# Side-chain replacements in a minibinder against a CENP-V/GFA domain protein

The target was a CENP-V/GFA domain-containing protein from the sordariomyceta fungi.

Target sequence: MPSTRSEDWKSNPPYARPRDEPFTNTLRGSCHCGQVVYHLSRDRPLASKYCHCTDCQTLHGAPFQWAAIFEKHHVAFDRGVEGLAFYSAADKEPAHGLPCKVSCARCGSRIMDEGRNMVLLFPALVEFEGDEEVKANFAPEMHIFYTRRVVDITDGKPKWAGLNDKSELVGETR

Starting binder, 76 residues: GKVSKEELDRVLAALTDPGGFEVMDAVDFLKDLDPDDPDEVAEAKEAVENPIRYFKDKGTNPKAIAELEAILAVLN

Backbone model:
């Protein structure tokens, strides 16, 4: 069975809890209609960024994507896996394949972008319940693909023309 | 094996057009590739081919395509 087309992916994080380590529900995220629910076992992402690329603008219908990076084994869906919709931009396929875009089939909320080892979660779906310290952990650290921006952001954070560490640094306030 | 880890690391370090999420996924997978594991090499080829197809279909990012094709050549 080809690995990217197999139903085996439903047995692995984030579609199931990890089998070989504990998982504590630390933060909850949900789509707009409530049918998709996931938990995070950490209160801090590996990284948090604003991406200004045109694909992010198009896929989200927004000026940029706010994304927080997690390893897959720190994320678990608890409700609504059967109600997810998948999109592979490269293959134009509505089935699960990696990497892919994941949304709620009912309400259209963008749930995550799923890669082979990690996921991009969108902190707007995360329920911080007024915990300002945890919310601050998700604050974007930088902007990527900033030359494609439709709006200037004056937040004092580094702004990369493309991907961080691989492109020109445009400036903190430009 | 047939895949040189030294050569792979060199072409990954030379990548200048990062593309987007599909390229980031491929690069992340390739960083810790076991070049002697044929299943990992096959997955790496698929991971690199994905963004190549994406950019060719859009008709965009010719520099990214060329850099990704150089990576794919090291994997073959």
């Amino acid at each position: 069975m080809p690995s990217t087309r197999s139903e085996d992916w439903k047995s692995n994080p984030p579609y199931a809890r990890p089998r070989d380590e504990p998982f504590t529900n630390t933060l909850r995220g949900s789509c707009h209609c409530g049918q998709v629910v996931y938990h995070l076992s950490r209160d801090r992402p590996l990284a948090s960024k604003y991406c200004h690329c045109t694909d992010c603008q198009t896929l989200h219908g927004a000026p940029f994507q706010w994304a927080a990076i997690f390893e897959k084994h720190h994320v678990a869906f608890d409700r609504g896996v059967e109600g997810l919709a998948f999109y592979s931009a490269a293959d134009k396929e509505p089935a699960h394949g990696l990497p892919c875009k994941v949304s709620c089939a009912r309400c259209g909320s963008r749930i995550m972008d799923e890669g082979r080892n990690m996921v991009l979660l969108f902190p707007a779906l995360v329920e911080f319940e007024g915990d300002e310290e945890v919310k601050a952990n998700f604050a974007p650290e930088m902007h990527i693909f900033y030359t494609r921006r439709v709006v200037d952001i004056t937040d004092g954070k580094p702004k990369w023309a493309g991907l961080n560490d691989k492109s020109e640094l445009v400036g903190e306030t430009r | 094996g047939k895949v040189s880890k030294e050569e792979l690391d060199r072409v990954l370090a030379a990548l200048t057009d990062p593309g987007g999420f599909e390229v980031m996924d491929a690069v992340d997978f390739l960083k810790d590739l076991d070049p002697d594991d044929p299943d990992e090499v096959a997955e790496a080829k698929e991971a690199v081919e994905n963004p190549i197809r994406y950019f060719k279909d859009k008709g965009t990012n010719p520099k990214a395509i060329a850099e990704l094709e150089a990576i794919l050549a090291v994997l073959n």

The site consisted of target loops around Ala90, Pro99, Arg116 and Leu163, strand residues including Lys101 and Leu120, and a helix bearing Asp55. Every structure and binding effect described here was computed, and none was measured. Each design was made from the incumbent, the best binder so far, and compared with it. Replacements always refer to the binder.

## 1. Phe21Thr/Glu22Met/Tyr54Phe

In helix 2, Phe21 lay against target Pro99, Asp113, Glu114 and Leu120, and Glu22 paired with target Lys101. Tyr54, in helix 3, hydrogen-bonded to target Asp55. With these replacements, predicted binding weakened sharply, and no reliable pose emerged. Losing a ring, a charge and a hydroxyl together left the cause open.

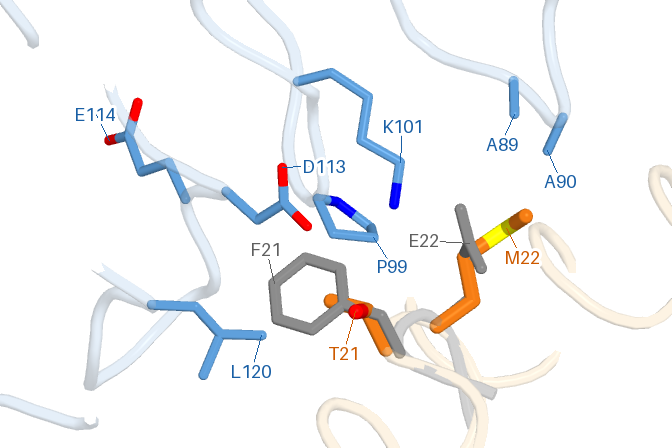
Phe21Thr/Glu22Met overlaid on the incumbent's pose near target Pro99, Lys101 and Leu120, with old side chains gray, new ones orange and target residues blue. Each close-up shows one of several predicted models, with close polar atoms joined by dashes; the text goes by what most predictions agree on, which may be fewer bonds.

## 2. Leu15Phe/Pro18Arg/Asp25Ser

Loop residues Leu15 and Pro18 grazed target Lys166 and rested on target Leu163, respectively. Asp25, in helix 2, bound both the charge and the backbone of target Arg116. The variant was predicted to hold the target far more weakly and could not be placed confidently. Serine's inability to form that salt bridge may have contributed.

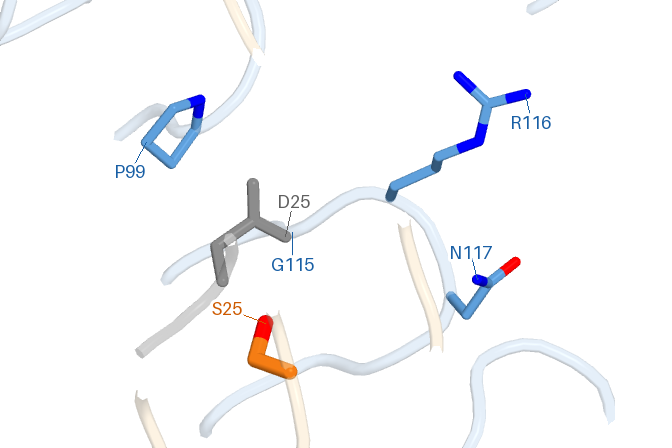
Asp25Ser beside target Pro99, Gly115 and Arg116.

## 3. Phe29Leu/Arg53Tyr

Phe29, in helix 2, leaned on target Arg116, while Arg53, in helix 3, paired with target Asp91. The modelled complex bound much less tightly than the incumbent's, with an uncertain pose. Leucine offers arginine no aromatic face and tyrosine offers aspartate no charge, so either could have mattered.

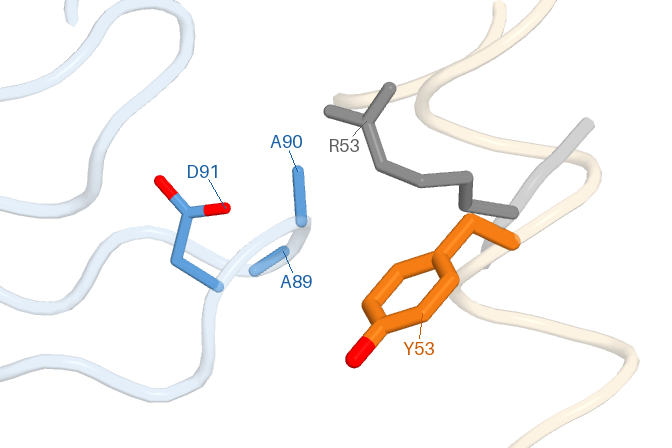
Arg53Tyr beside target Ala89, Ala90 and Asp91.

## 4. Phe21Ser/Phe29Asp/Ala47Tyr

Phe21 covered the patch around target Leu120, while Phe29 and helix 3's Ala47 flanked target Arg116. The computed association was far weaker than the incumbent's, and its geometry unresolved. Removing both rings probably sacrificed buried surface, and tyrosine may have crowded the arginine.

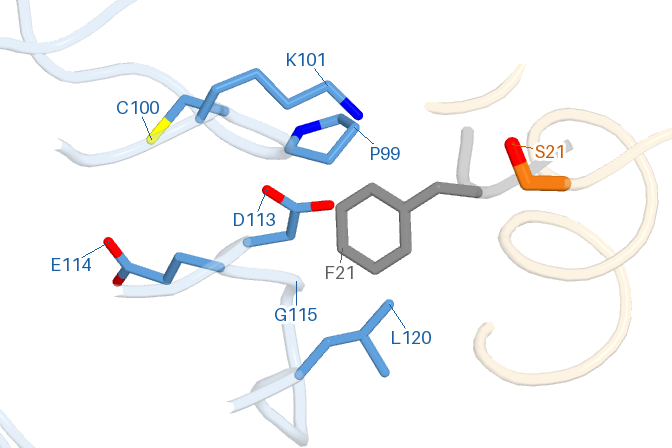
Phe21Ser overlaid on the incumbent's pose near target Pro99, Asp113 and Leu120.

## 5. Phe29Tyr/Ala47Arg/Asn50Lys

Phe29 and Ala47 bordered target Arg116, and Asn50, in helix 3, touched target Ala90. This binder was predicted to engage far less tightly, without a dependable pose. Added positive charge near the target's arginine was one plausible cause.

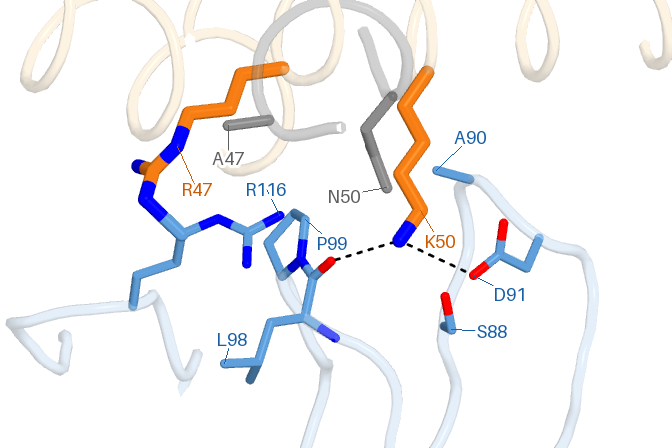
Asn50Lys and Ala47Arg near target Ala90, Asp91 and Arg116.

## 6. Phe21Glu/Asp25Asn/Glu43Phe

Phe21 adjoined target Asp113 and Glu114, while Asp25 and helix 3's Glu43 formed salt bridges with target Arg116. The model put affinity far lower and settled on no arrangement. The design withdrew the arginine's acidic partners and set an acid beside target acids, both plausibly costly.

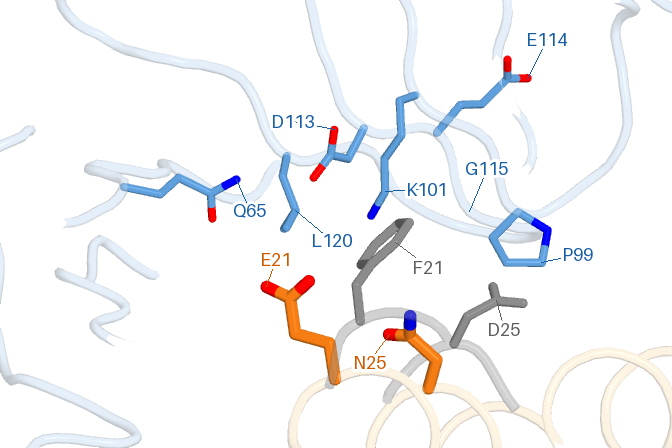
Phe21Glu/Asp25Asn overlaid on the incumbent's pose near target Asp113, Glu114 and Gly115.

## 7. Glu46Asp/Ala47Trp

Glu46, in helix 3, only brushed target Thr4 and Arg116, whereas Ala47 sat against that arginine. Predicted binding fell steeply, leaving no trustworthy pose. Tryptophan, like tyrosine and arginine earlier, may have been too large for position 47.

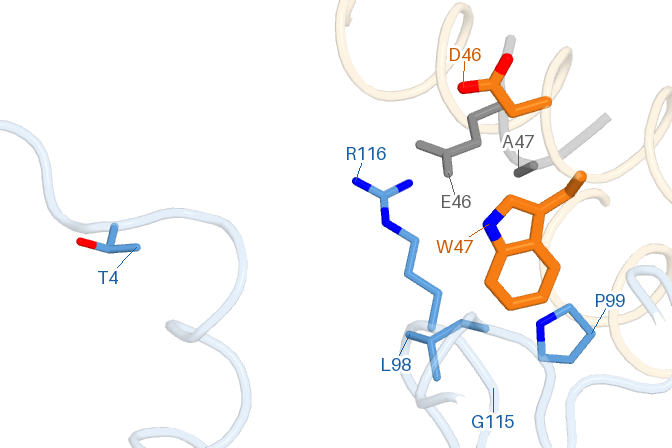
Ala47Trp and Glu46Asp near target Thr4, Pro99 and Arg116.

## 8. Gly19Leu/Asp25Gln/Tyr54Trp

Loop residue Gly19 skimmed target Phe145, Asp25 held target Arg116, and Tyr54 contacted target Asp55, Ala89 and Ala90. The expected hold was much weaker, and placement unreliable. Lost charge at 25 or added bulk at 19 or 54 could have been responsible.

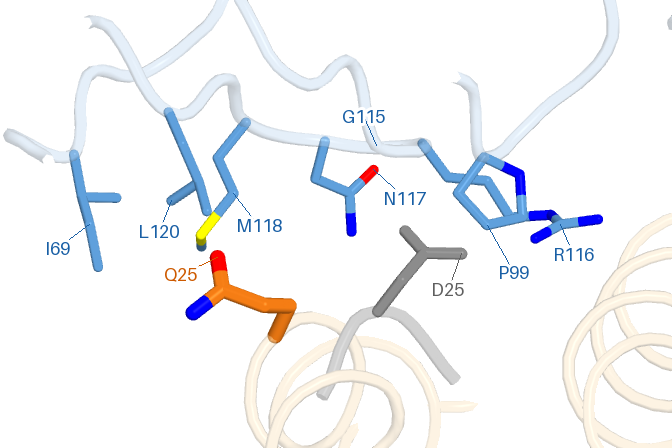
Asp25Gln overlaid on the incumbent's pose near target Gly115, Arg116 and Asn117.

## 9. Glu22Ala/Tyr54Glu

Glu22 bridged to target Lys101, and Tyr54 hydrogen-bonded to target Asp55. The predicted complex was far less tight than the incumbent's and had no well-defined pose. Alanine could not maintain the bridge, and glutamate may have repelled the aspartate.

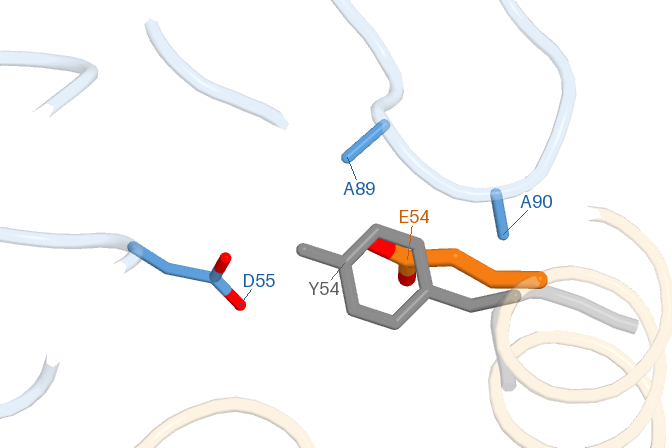
Tyr54Glu overlaid on the incumbent's pose near target Asp55, Ala89 and Ala90.

## 10. Asp39Glu/Asp57Ser

Neither of these helix 3 aspartates made steady contact with the target. Modelled binding was stronger than the incumbent's, and both replacements were carried forward. Glu39 still had no stable partner and Ser57 merely grazed target Lys92, so contacts did not explain the gain.

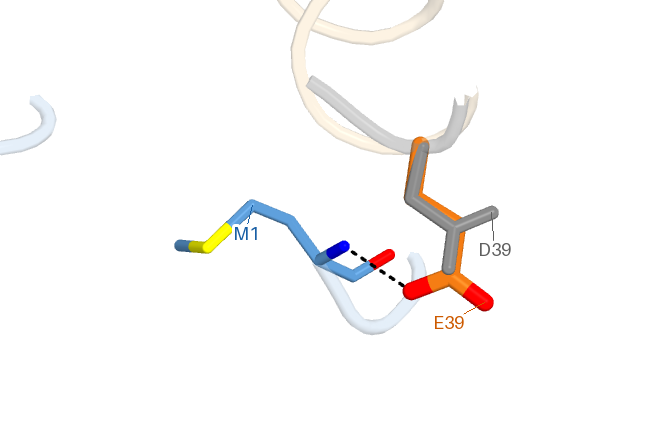
Asp39Glu with target Met1.

## 11. Gly19Phe/Asp28Gly

Gly19 lay just within reach of target Phe145. Asp28, in helix 2, hydrogen-bonded to target Asn117 and touched target Met118. This binder was computed to engage much less tightly, in no reliable orientation. Position 19 may have lacked room, and glycine tends to destabilize helices.

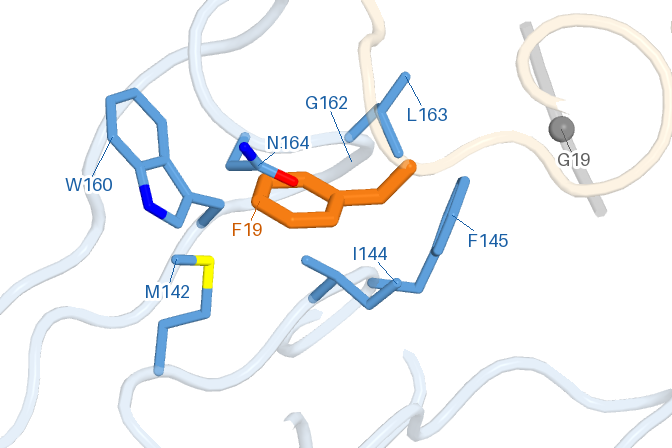
Gly19Phe overlaid on the incumbent's pose near target Phe145, Gly162 and Leu163.

## 12. Pro18Asp/Glu43Asp/Asn50Arg

Pro18 rested on target Leu163, Glu43 paired with target Arg116, and Asn50 now touched target Pro99. The model placed affinity higher than before, and this design became the incumbent.

Arg50 formed a salt bridge with target Asp91 and hydrogen bonds to target Ser88 and the backbone from Gly97 to Pro99. Asp43 switched to target Arg5, while Asp18 approached the like-charged target Asp55. Elsewhere, binder Asp9 gained a bridge to target Lys166, and binder Glu22 lost its bridge to target Lys101. Arginine's reach and multiple hydrogen-bond donors plausibly suited this oxygen-rich loop, although its effect was not isolated.

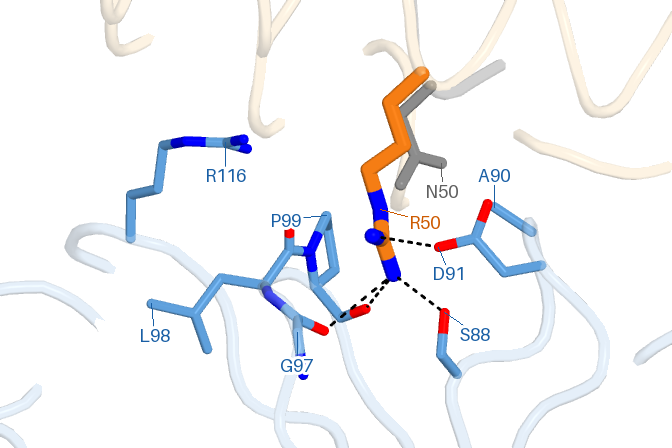
Asn50Arg among target Ser88, Asp91, Leu98 and Pro99.

## 13. Ala13Gln/Ala26Leu/Lys63Ala

Ala13, in helix 1, lightly touched target Lys166. Ala26 in helix 2 and Lys63 in helix 4 had no steady target partners. Predicted binding strengthened, and all three replacements were kept.

Gln13 lay against target Lys166, while Leu26 and Ala63 remained without lasting contacts. Binder Glu22 recovered its salt bridge, though Asp28 lost its hydrogen bond to target Asn117. Glutamine's extra reach may have helped, as might indirect effects on the fold.

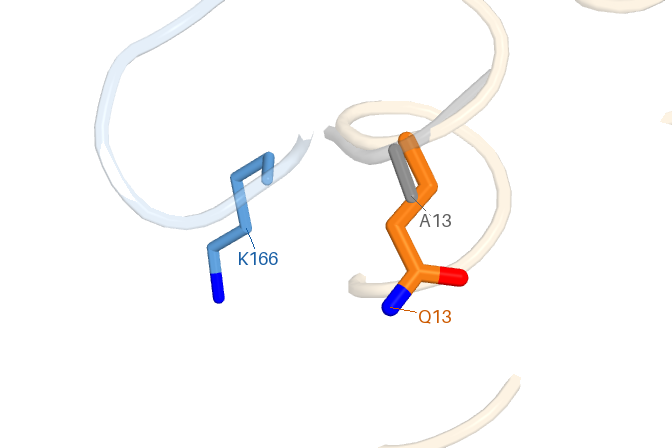
Ala13Gln beside target Lys166.

## 14. Asp43Glu/Arg50Asn/Arg53Gln

By now Asp43 had no steady partner, Arg50 bound target Ser88, Asp91 and Leu98, and Arg53 only skimmed target Ala90 and Asp91. The target was predicted to be held far more weakly, with the pose unresolved. Removing both positive charges near target Asp91 was a likely contributor.

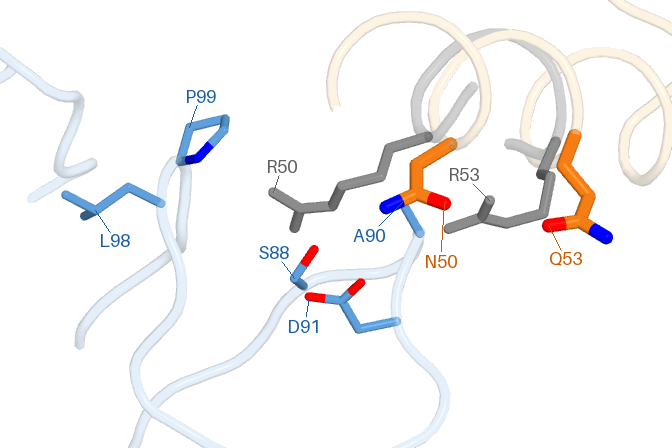
Arg50Asn/Arg53Gln overlaid on the incumbent's pose near target Ser88, Asp91 and Leu98.

## 15. Glu22Gln/Asp25Gln/Lys58Glu

Glu22, Asp25 and helix 3's Lys58 formed salt bridges with target Lys101, Arg116 and Asp55, respectively. The modelled complex bound far less tightly than the incumbent's.

Gln22 still touched target Pro99, Gln25 kept the hydrogen bond to the target's Arg116 backbone, and Glu58 paired with target Lys92. However, the original bridges vanished, as did binder Asp18's hydrogen bonds to the target backbone. Similar shape apparently could not substitute for matched charge.

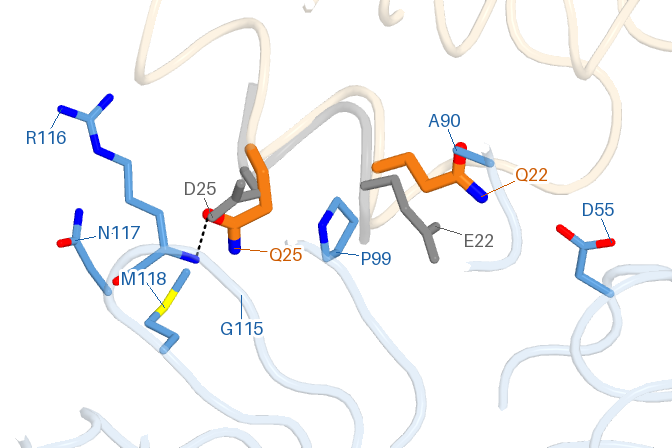
Asp25Gln and Glu22Gln near target Pro99, Gly115 and Arg116.

## 16. Gly20Ile/Phe21His/Asp25Thr

Gly20, in helix 2, brushed target Phe145 and Leu163. Phe21 covered target Asp113 to Gly115 and Met118 to Leu120, and Asp25 held target Arg116. The computed association was much weaker, with no credible pose. A smaller, more polar ring, a lost charge and added branching were all possible causes.

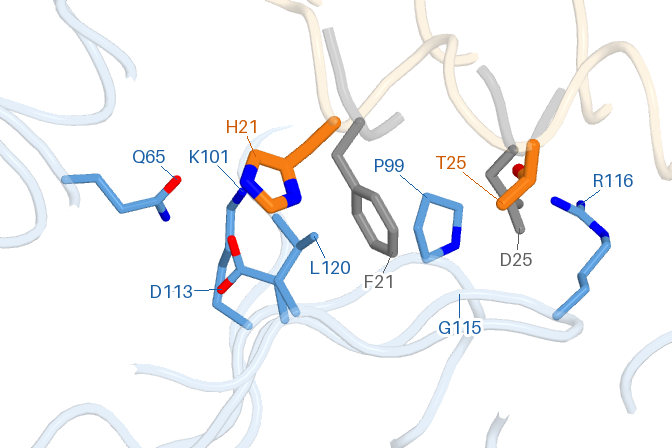
Phe21His/Asp25Thr overlaid on the incumbent's pose near target Asp113, Arg116 and Leu120.

## 17. Leu12Gln/Phe21Met/Phe29Asp

Leu12, in helix 1, lay against target Leu163 and Lys166, Phe21 occupied the patch around target Leu120, and Phe29 leaned on target Arg116. This binder was expected to engage far less tightly than the incumbent.

Gln12 kept the same neighbours and Asp29 gained a salt bridge with target Arg116, but Met21 did not reach target Met118 or Val119. Binder Glu22 also lost its bridge. The new ion pair apparently could not offset these losses and the reduced hydrophobic surface.

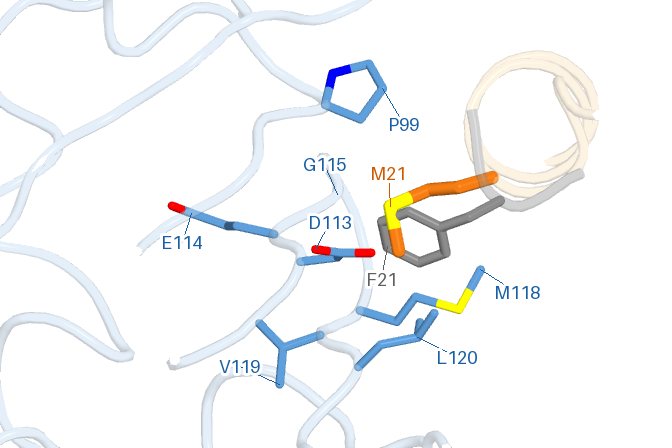
Phe21Met among target Pro99, Met118, Val119 and Leu120.

## 18. Leu12Tyr/Thr16Arg/Arg50Pro

Leu12 touched target Leu163 and Lys166, the loop backbone at Thr16 hydrogen-bonded to target Arg148, and Arg50 held the target loop around Asp91. The model left affinity far lower and the pose uncertain. Proline probably disturbed helix 3 while removing arginine's bonds, and target Arg148 may have repelled Arg16.

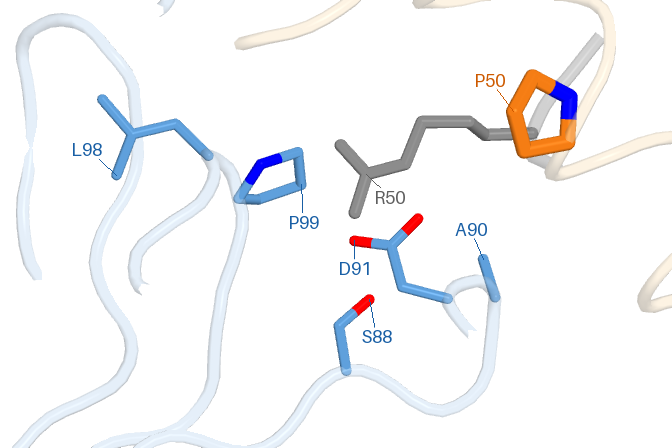
Arg50Pro overlaid on the incumbent's pose near target Ser88, Asp91 and Leu98.

## The final binder and the target's preferences

Design 13 was the overall best, with a confidently modelled interface and far stronger predicted binding than the start. It carried Ala13Gln/Pro18Asp/Ala26Leu/Asp39Glu/Glu43Asp/Asn50Arg/Asp57Ser/Lys63Ala.

Final sequence: GKVSKEELDRVLQALTDDGGFEVMDLVDFLKDLDPDDPEEVADAKEAVERPIRYFKSKGTNPAAIAELEAILAVLN

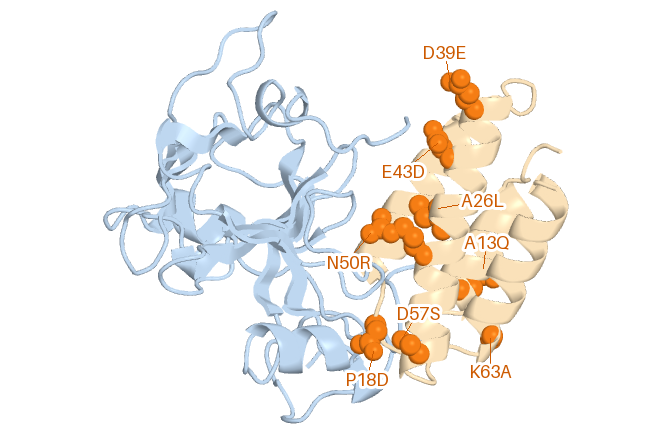
The final complex, with the target pale blue, the binder pale orange and side chains differing from the start as orange spheres.

Since replacements always came in groups, preferences at single positions remained inferences. In helix 2, the predictions favored a hydrophobic aromatic ring at 21 over target Met118 to Leu120, acids at 22 and 25 for target Lys101 and Arg116, and phenylalanine at 29 against that arginine. In helix 3, they favored arginine at 50 for target Ser88 and Asp91, with Tyr54 and Lys58 meeting target Asp55.

Nearer the binder's N-terminus, Leu12 and Leu15 supplied nonpolar contact with target Leu163, and Asp9 and Gln13 met target Lys166. Asp17 paired with target Arg148, while Asp18 bonded to the target backbone at Thr54 and Asp55.

The predictions argued against bulk at 19, 20 and 47, glycine or proline introduced into the contact helices, and neutralizing Glu22 or Asp25. Every design that replaced binder Phe21, Glu22, Asp25, Phe29 or Tyr54 was predicted to bind far more weakly, so the models favored preserving that core and varying the positions around it.